Side-chain swaps in a minibinder against a TrmB C-terminal domain

The target was a transcription regulator TrmB C-terminal domain-containing protein from a Candidatus Lokiarchaeota archaeon, and the sequence used may be just one domain of it.

Target sequence: MVRIIPTTNDEITKLKEKINSLEEEMIFLKEDLEAADDEVEELETRLRSLEQGNAHYYPRKEVIQKLYEAIQTAQHNIILTAPSIQDIGVLFLFEISANVNIKVACNIESGNSSDQEILDELQGFDNITFRLYDGNDRFCALIDGEKLLFGACGSKKDQILLVQTTDPNHIKIFNTLVMEAWLRGKKL

The site centred on the target's Val90, Phe92 and Phe94. Lys61 and Tyr68 lay toward one side of this hydrophobic patch, with Glu117, Glu121 and Phe125 toward the other.

Starting binder, 94 residues: SLSKEEKKLNEILIKEIKELIKELEEEYEELAKKGKPSAEILEAIVKLYAKLFYLVLMQMDDDDDDEEAEKYLKKLRHEALKAMVELRYIRKNS

Co-folded model of the target and the binder:
């Protein structure tokens, strides 16, 4: 007796099951990593307790990862600022739905081929608009008008003072600083 | 920074994601040859390249002048972009 040869629908179902199985393997590995996290989570809680009323400084890589994770939640719009288009380039903006309007203000050096390459790539997406802001002083993401990450760059590269909030009153207070780079930015 | 144990676990995850990407790319090509390119597989590929990018980035020490790792990160970003461009082409023409 010969096995029934799968149809196209069977092939699609088999691929979906394979993807789910691989995603489950990733979950198990992540859970193992997280099982080692109990001490880290406790230390973060103690650190957060100590940081209330104190400046909260973060390394640049950590701010970029937090921005990346936050912008993935966008459903309508993002207002985004970073010191350089190189910082923008690592946020994978092209991954975000075409239905989301993305306004980016950052420094772009016309004589820098790496900056121009990233700009050319991202300008190929109709939902992404750039303005030139050469302040080099902040990371900002305002997502759907309701989630804010604001990072003020310090005197050292890895000293970023970061505020994260979904409180409308906080966002209202920060609004001028959030919009400054975009509103004062030069159209390209 | 990551502990020694966290770095070991991340290295395992990096290897598995690389293998998963390769497998999905092969399956995409097989379906594309049959005239049935899968948007679902391309979406998974883009997400996996982004996850891989951040795992590699977080493994790097800030003081390292690791030119090979930086070159690899740029490659990962370009591969994700390629997959996304193909994905948008498929969706536009469906």
């Amino acid at each position: 007796m010969v096995r029934i040869i799968p149809t196209t629908n069977d092939e699609i179902t088999k691929l979906k099951e394979k993807i789910n199985s691989l995603e489950e393997e990733m979950i198990f590995l992540k859970e193992d990593l997280e099982a080692a996290d109990d001490e880290v989570e406790e230390l973060e809680t103690r650190l957060r307790s100590l940081e209330q009323g104190n400046a909260h400084y973060y390394p640049r890589k950590e701010v970029i990862q937090k921005l990346y994770e936050a912008i993935q939640t966008a459903q309508h719009n993002i207002i985004l600022t970073a010191p350089s288009i190189q910082d923008i380039g690592v946020l994978f903006l092209f991954e975000i739905s075409a239905n989301v309007n993305i306004k980016v203000a950052c420094n772009i050096e016309s004589g820098n081929s790496s900056d121009q390459e990233i700009l050319d790539e991202l300008q190929g997406f109709d939902n992404i608009t750039f303005r030139l802001y050469d302040g080099n002083d902040r990371f900002c993401a305002l997502i759907d008008g309701e989630k804010l990450l604001f990072g003020a760059c310090g005197s050292k590269k890895d000293q970023i003072l970061l505020v994260q909030t979904t409180d409308p009153n906080h966002i209202k207070i920060f609004n001028t600083l959030v919009m400054e780079a975009w509103l004062r930015g030069k159209k390209l | 920074s990551l502990s020694k144990e966290e770095k070991k676990l991340n290295e395992i995850l990096i290897k598995e994601i690389k293998e998963l990407i390769k497998e999905l790319e092969e399956e995409y090509e097989e379906l594309a040859k049959k005239g049935k390119p899968s948007a679902e597989i391309l979406e998974a590929i883009v997400k996996l390249y982004a996850k891989l990018f951040y795992l590699v980035l977080m493994q790097m020490d800030d003081d390292d002048d690791d030119e090979e790792a930086e070159k690899y990160l740029k490659k990962l970003r370009h591969e994700a972009l390629k997959a996304m461009v193909e994905l948008r082409y498929i969706r536009k023409n469906s």

The binder's second and third helices covered this site, while its first helix lay along the target's N-terminal stretch. All structures and outcomes here were computed from models of the interface, and none was measured.

Trial 1 combined F53Y in the second helix with R88S in the third, and was predicted to impair binding relative to the starting design. The binder's Tyr53 rested against the target's Val90 and Phe92, as phenylalanine had. Arg88 had hydrogen-bonded to the target backbone at Phe94 and Ile96 and leaned on Phe125, whereas the short serine made no lasting contact, and the binder shifted. Losing arginine's reach was the likelier cause, though the swaps were not separated.

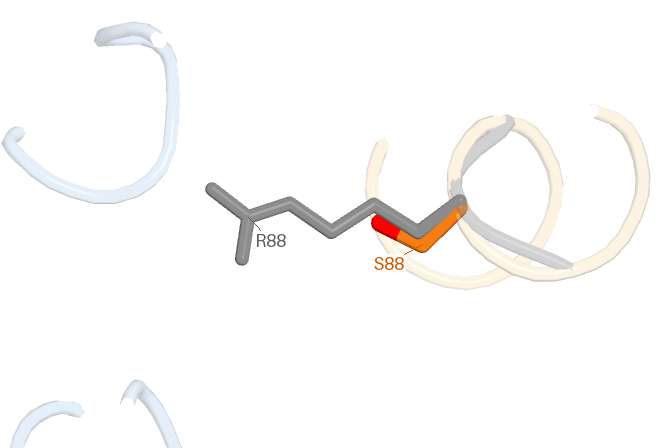
R88S with the old binder laid onto the new pose, the old side chain gray and the new one orange; target residues, blue in these close-ups, are too distant to be drawn here. These views use one predicted model apiece and draw its polar contacts as dashes; the text follows the consensus of the predictions, so the two can differ.

In trial 2, V46Y in the second helix was predicted to impair binding severely. Valine had sat against the target's Glu95. Tyrosine added a hydrogen bond to it and reached Phe94, but elsewhere the binder's Tyr54, Met58 and Ala80 lost touch with the target's Phe92, Lys61 and Phe94, respectively. The large ring probably gained its contacts at the expense of the surrounding fit.

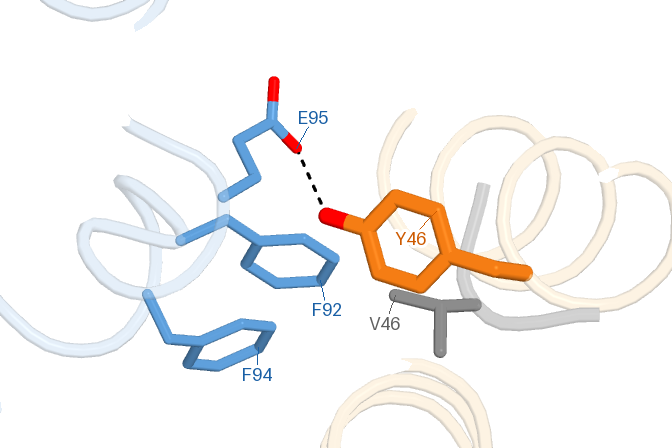
V46Y with the target's Phe92, Phe94 and Glu95.

Trial 3 made the swap L57Y near the end of the second helix, and binding was predicted to improve. Like leucine, tyrosine lay against the target's Lys61 and hydrogen-bonded to it through the binder's backbone. Farther off, the binder's Arg77 gained contact with Phe94. An aromatic face may cover lysine's long hydrocarbon stem better, although the local contacts did not show why. L57Y was carried forward.

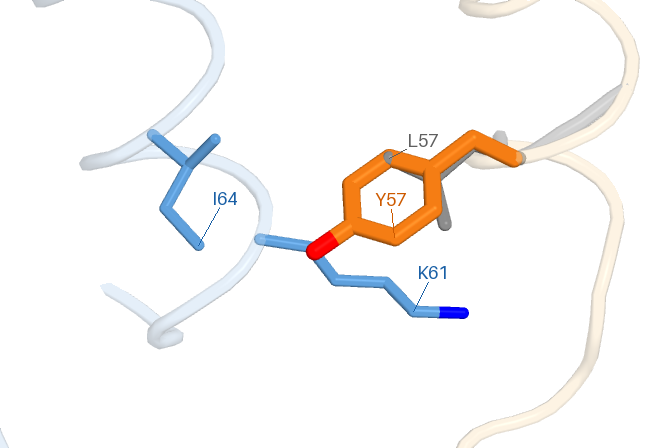
L57Y with the target's Lys61 and Ile64.

Trial 4 paired L13K in the first helix with R77W in the third, and was predicted to improve binding over the best design so far. By now position 13 had no stable hold on the target with either residue. Tryptophan at 77 kept arginine's hydrogen bond to the target's Gly89 backbone and its packing on Phe92 and Phe94, while trading a salt bridge with Glu121 for packing against it. The binder's His78 also regained a hydrogen bond to Glu117. An indole offers both a broad nonpolar face and a hydrogen-bond donor, so R77W plausibly mattered more, but it was not tested alone. Both swaps were kept.

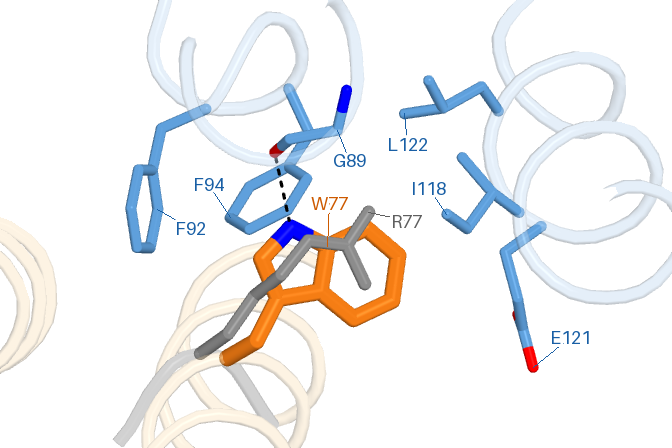
R77W with the target's Gly89, Phe92, Phe94, Ile118, Glu121 and Leu122.

For trial 5, E23L in the first helix and V85K in the third left predicted binding about the same. The binder's Leu23 touched the target's Leu22, where glutamate had no longer held a steady contact. Val85 had only grazed the target's Phe125, and lysine instead formed a salt bridge with Glu121. However, the binder's Lys74 lost its bridge to Glu117, so one charge pair may simply have replaced another. Neither swap was retained.

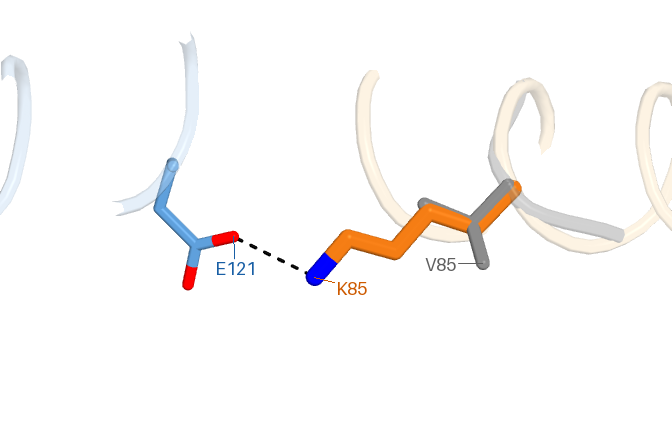
V85K with the target's Glu121, the old binder laid onto the new pose.

M60Y, in the loop after the second helix, made no real difference to predicted binding in trial 6 and was not adopted. Both residues hydrogen-bonded to the target's Lys61 through their own backbone, an interaction that needs no particular side chain.

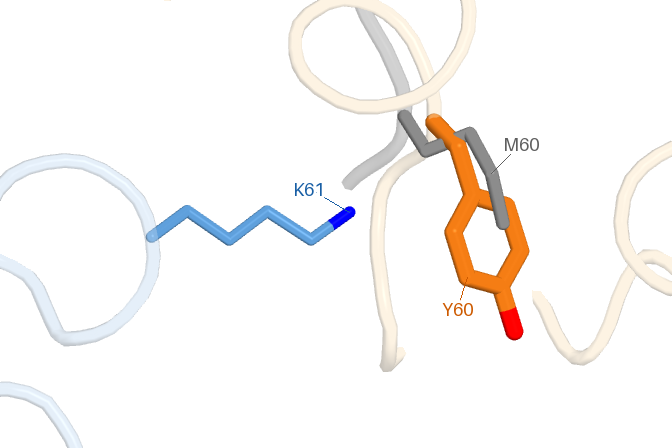
M60Y with the target's Lys61, the old binder laid onto the new pose.

Trial 7 tested L81F in the third helix, which was predicted to impair binding. Phenylalanine met the same target residues as leucine, Phe94, Glu121 and Phe125, and the binder's Met84 gained contact with Glu95. These contacts did not explain the loss, though a flat, rigid ring may fit the space less well than leucine.

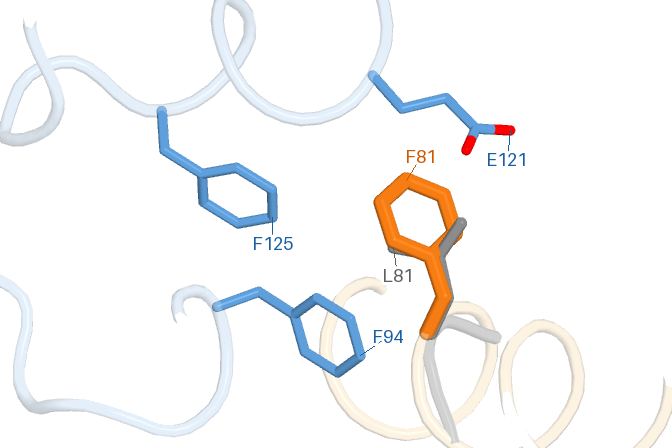
L81F with the target's Phe94, Glu121 and Phe125, the old binder laid onto the new pose.

Trial 8 took E23L alone, and predicted binding was essentially unchanged. The pose moved, and neither glutamate nor leucine engaged the target consistently. This suggested that Leu23's contact in trial 5 had been incidental. Glu23 stayed.

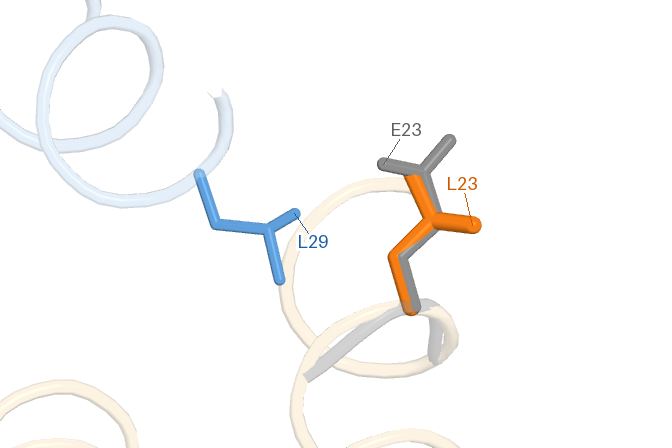
E23L with the target's Leu29, the old binder laid onto the new pose.

Together, A80K and R88K in the third helix were predicted to impair binding sharply in trial 9. Lys80 kept alanine's contacts with the target's Phe92 and Phe94, adding a hydrogen bond to Tyr68 and a salt bridge with Glu95. Lys88 held the target's Phe94 backbone but gave up arginine's bond to Ile96 and its packing on Ala98 and Phe125. The binder shifted, pulling its Val46 off Glu95 and its Leu81 off Glu121. Crowding a charge against the phenylalanines and losing arginine's wider hydrogen-bonding group could both have contributed.

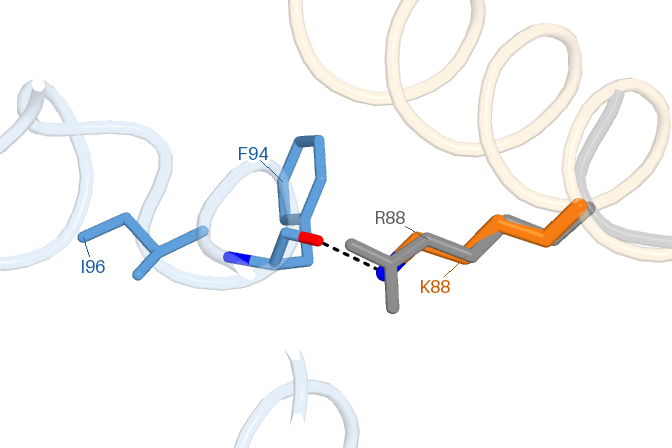
R88K with the target's Phe94 and Ile96, the old binder laid onto the new pose.

Trial 10 introduced Y54S and A80S, and the pair was predicted to impair binding. The binder's Tyr54, in the second helix, had packed against the target's Tyr68 and Phe92 while hydrogen-bonding to the Val90 backbone. Serine replaced all that with a hydrogen bond to Gln65. Ser80 kept alanine's neighbours, so the missing ring seemed the larger cost, although a hydroxyl beside the target's phenylalanines may also have hurt.

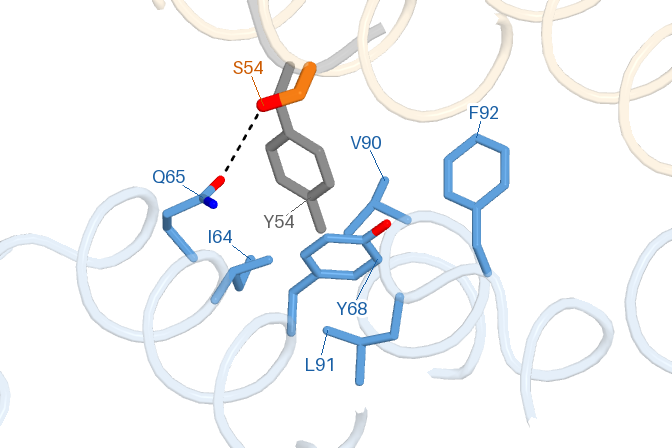
Y54S with the target's Ile64, Gln65, Tyr68, Val90, Leu91 and Phe92.

With L81A and V85Y in trial 11, the models predicted impaired binding. Ala81 still touched the target's Phe94 and Glu121 but fell short of Phe125. Tyr85 reached Phe125 and Gly124 and hydrogen-bonded to the Glu121 backbone, while the binder's Trp77 picked up Ile118 and Leu122. These gains at the rim may not have repaid the loss of leucine's bulk nearer the centre.

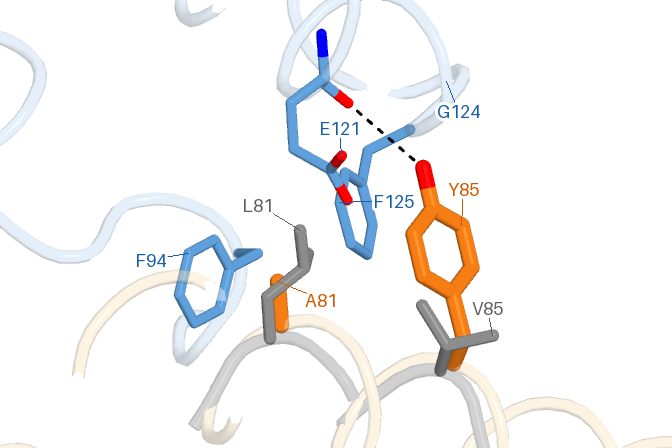
L81A and V85Y with the target's Phe94, Glu121, Gly124 and Phe125.

Trial 12 joined F53Y with M58A in the second helix and was predicted to impair binding. The binder's Tyr53 again preserved the contacts with the target's Val90 and Phe92. Met58 had lain along the target's Lys61, which alanine could not reach. Uncovering that lysine's stem was a plausible cause, though the added hydroxyl at 53 could not be excluded.

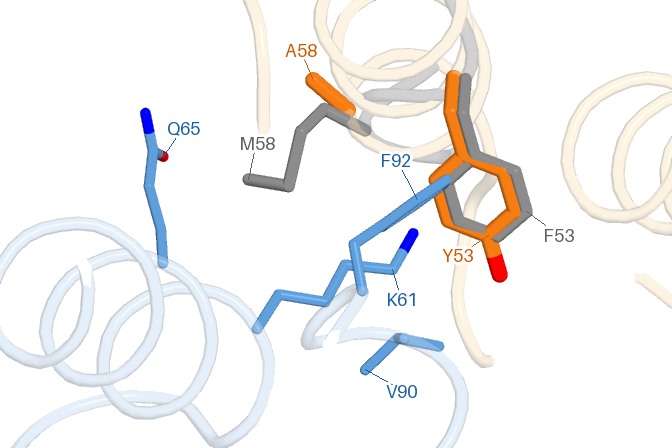
F53Y and M58A with the target's Lys61, Gln65, Val90 and Phe92.

In trial 13, A50D and W77I were predicted to impair binding substantially. The binder's Ala50, in the second helix, had nestled against the target's Phe92. Aspartate stayed there and hydrogen-bonded to Tyr68, but brought a negative charge close to Glu95. Ile77 kept Phe92 and Phe94 while losing Glu121 and the bond to the Gly89 backbone, which its side chain cannot donate. The pose changed, and the binder's His78 and Leu81 lost contacts too. Either repulsion or the missing indole could have been responsible.

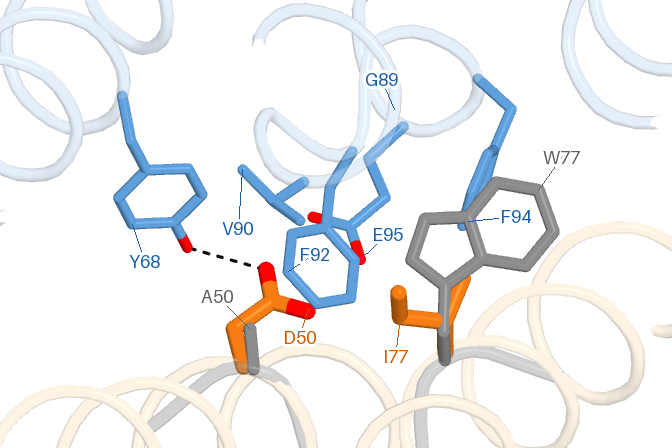
W77I and A50D with the target's Tyr68, Gly89, Val90, Phe92, Phe94 and Glu95, the old binder laid onto the new pose.

Y54M and Y57L, combined in trial 14, were predicted to impair binding. The binder's Met54 retained the target's Tyr68 but lost Phe92 and the Val90 hydrogen bond. Leu57 kept only its backbone bond to Lys61. As the binder moved, its Arg88 let go of Ile96 and Ala98. Because Y57L undid the favorable swap of trial 3, the loss could not be assigned to position 54 alone.

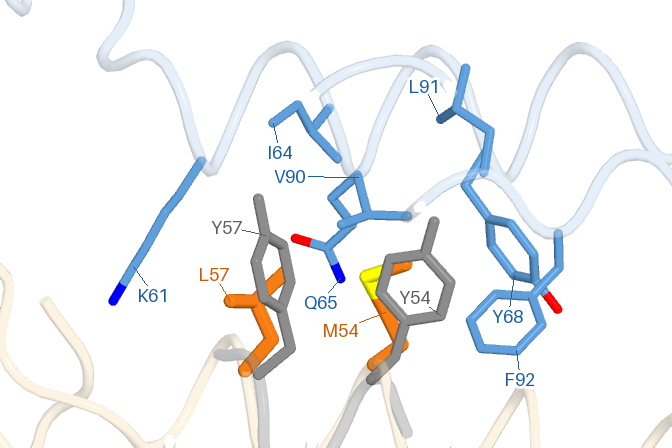
Y54M and Y57L with the target's Lys61, Ile64, Gln65, Tyr68, Val90, Leu91 and Phe92.

Trial 15 made L20I in the first helix, with little effect on predicted binding. The pose shifted, but neither side chain had a persistent target partner, again suggesting that this helix contributed little. Leu20 remained.

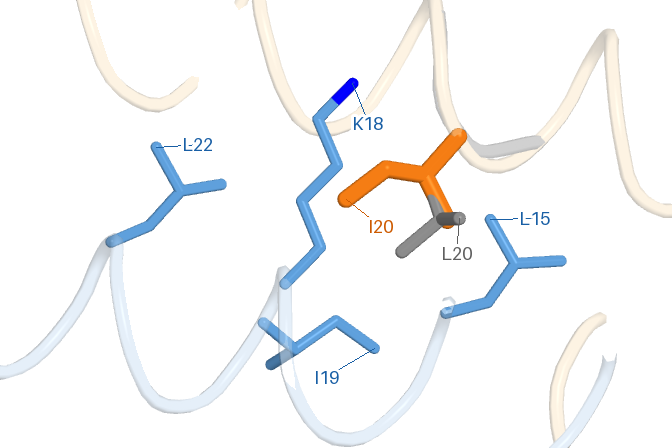
L20I with the target's Leu15, Lys18, Ile19 and Leu22, the old binder laid onto the new pose.

Trial 16 combined M84F and V85A in the third helix, and was predicted to impair binding greatly. Phe84 added the target's Phe125 to methionine's contact with Phe94, while Ala85 lost valine's faint touch on Phe125. The binder was displaced, its Val46 leaving Glu95 and its Arg88 leaving Ile96 and Ala98. A stiff ring replacing flexible methionine may have wedged the surfaces apart, although V85A was not ruled out.

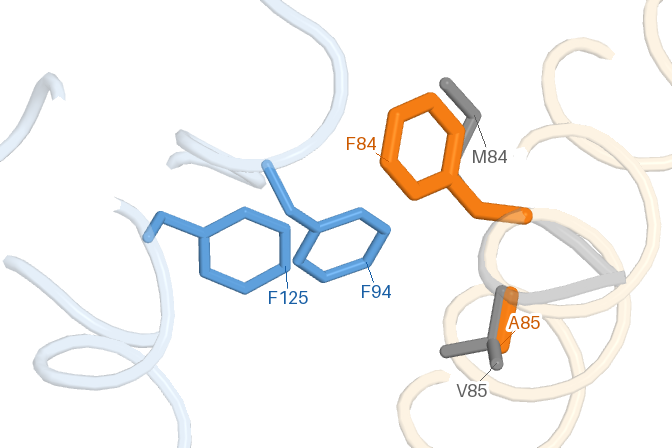
M84F and V85A with the target's Phe94 and Phe125, the old binder laid onto the new pose.

Predicted binding held roughly level in trial 17, with F53Y and M60L. The binder's Tyr53 still met the target's Val90 and Phe92, and Leu60 kept the backbone bond to Lys61. Tyrosine thus seemed tolerated at 53, pointing to R88S and M58A as the likelier causes of the losses in trials 1 and 12. Neither new swap was kept.

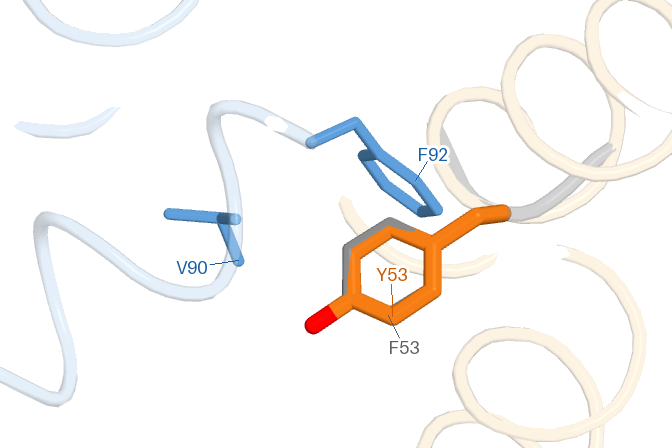
F53Y with the target's Val90 and Phe92, the old binder laid onto the new pose.

Trial 18 paired A50G with A80Y and was predicted to impair binding severely. Both alanines had touched the target's Phe92, and Ala80 also Phe94. The variant could not be placed reliably, so its contacts were unknown. Glycine may have destabilized the second helix, or tyrosine may have been too large for position 80.

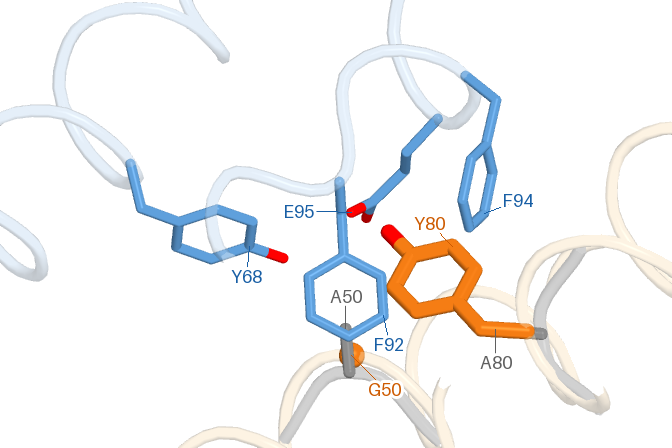
A80Y and A50G with the target's Tyr68, Phe92, Phe94 and Glu95, the variant laid onto the earlier design's pose.

The best design overall came from trial 4 and carried L13K, L57Y and R77W. Its interface was modelled with confidence, and it was predicted to bind far better than the start.

Final binder: SLSKEEKKLNEIKIKEIKELIKELEEEYEELAKKGKPSAEILEAIVKLYAKLFYLVYMQMDDDDDDEEAEKYLKKLWHEALKAMVELRYIRKNS

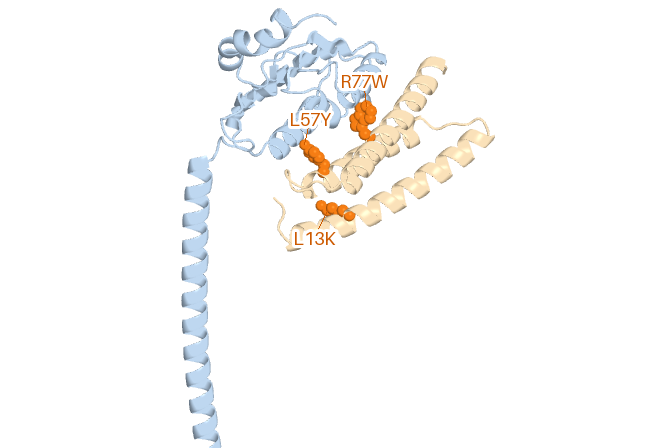
The whole final complex, with the target pale blue, the binder pale orange and the side chains that differ from the start shown as orange spheres.

The predictions favored a binder whose second and third helices fitted closely around the target's Phe92 and Phe94. On the binder, that meant an aromatic ring at 53, alanines at 50 and 80, valine at 46, leucine at 81 and methionine at 84. Tyr54, Trp77 and Arg88 each combined packing with hydrogen bonding to the target's backbone, while Tyr57 and Met58 covered the target's Lys61. Several of these preferences rested on paired swaps and were therefore less certain. Binder positions 20, 23 and 60 tolerated the changes tried.

The models argued against larger rings at 46 and 81, and probably at 80 and 84, against charges at 50 or 80, and against shortening the side chains at 54, 58, 77, 81 or 88. New hydrogen bonds and salt bridges did not improve predicted binding when the surrounding fit was disturbed.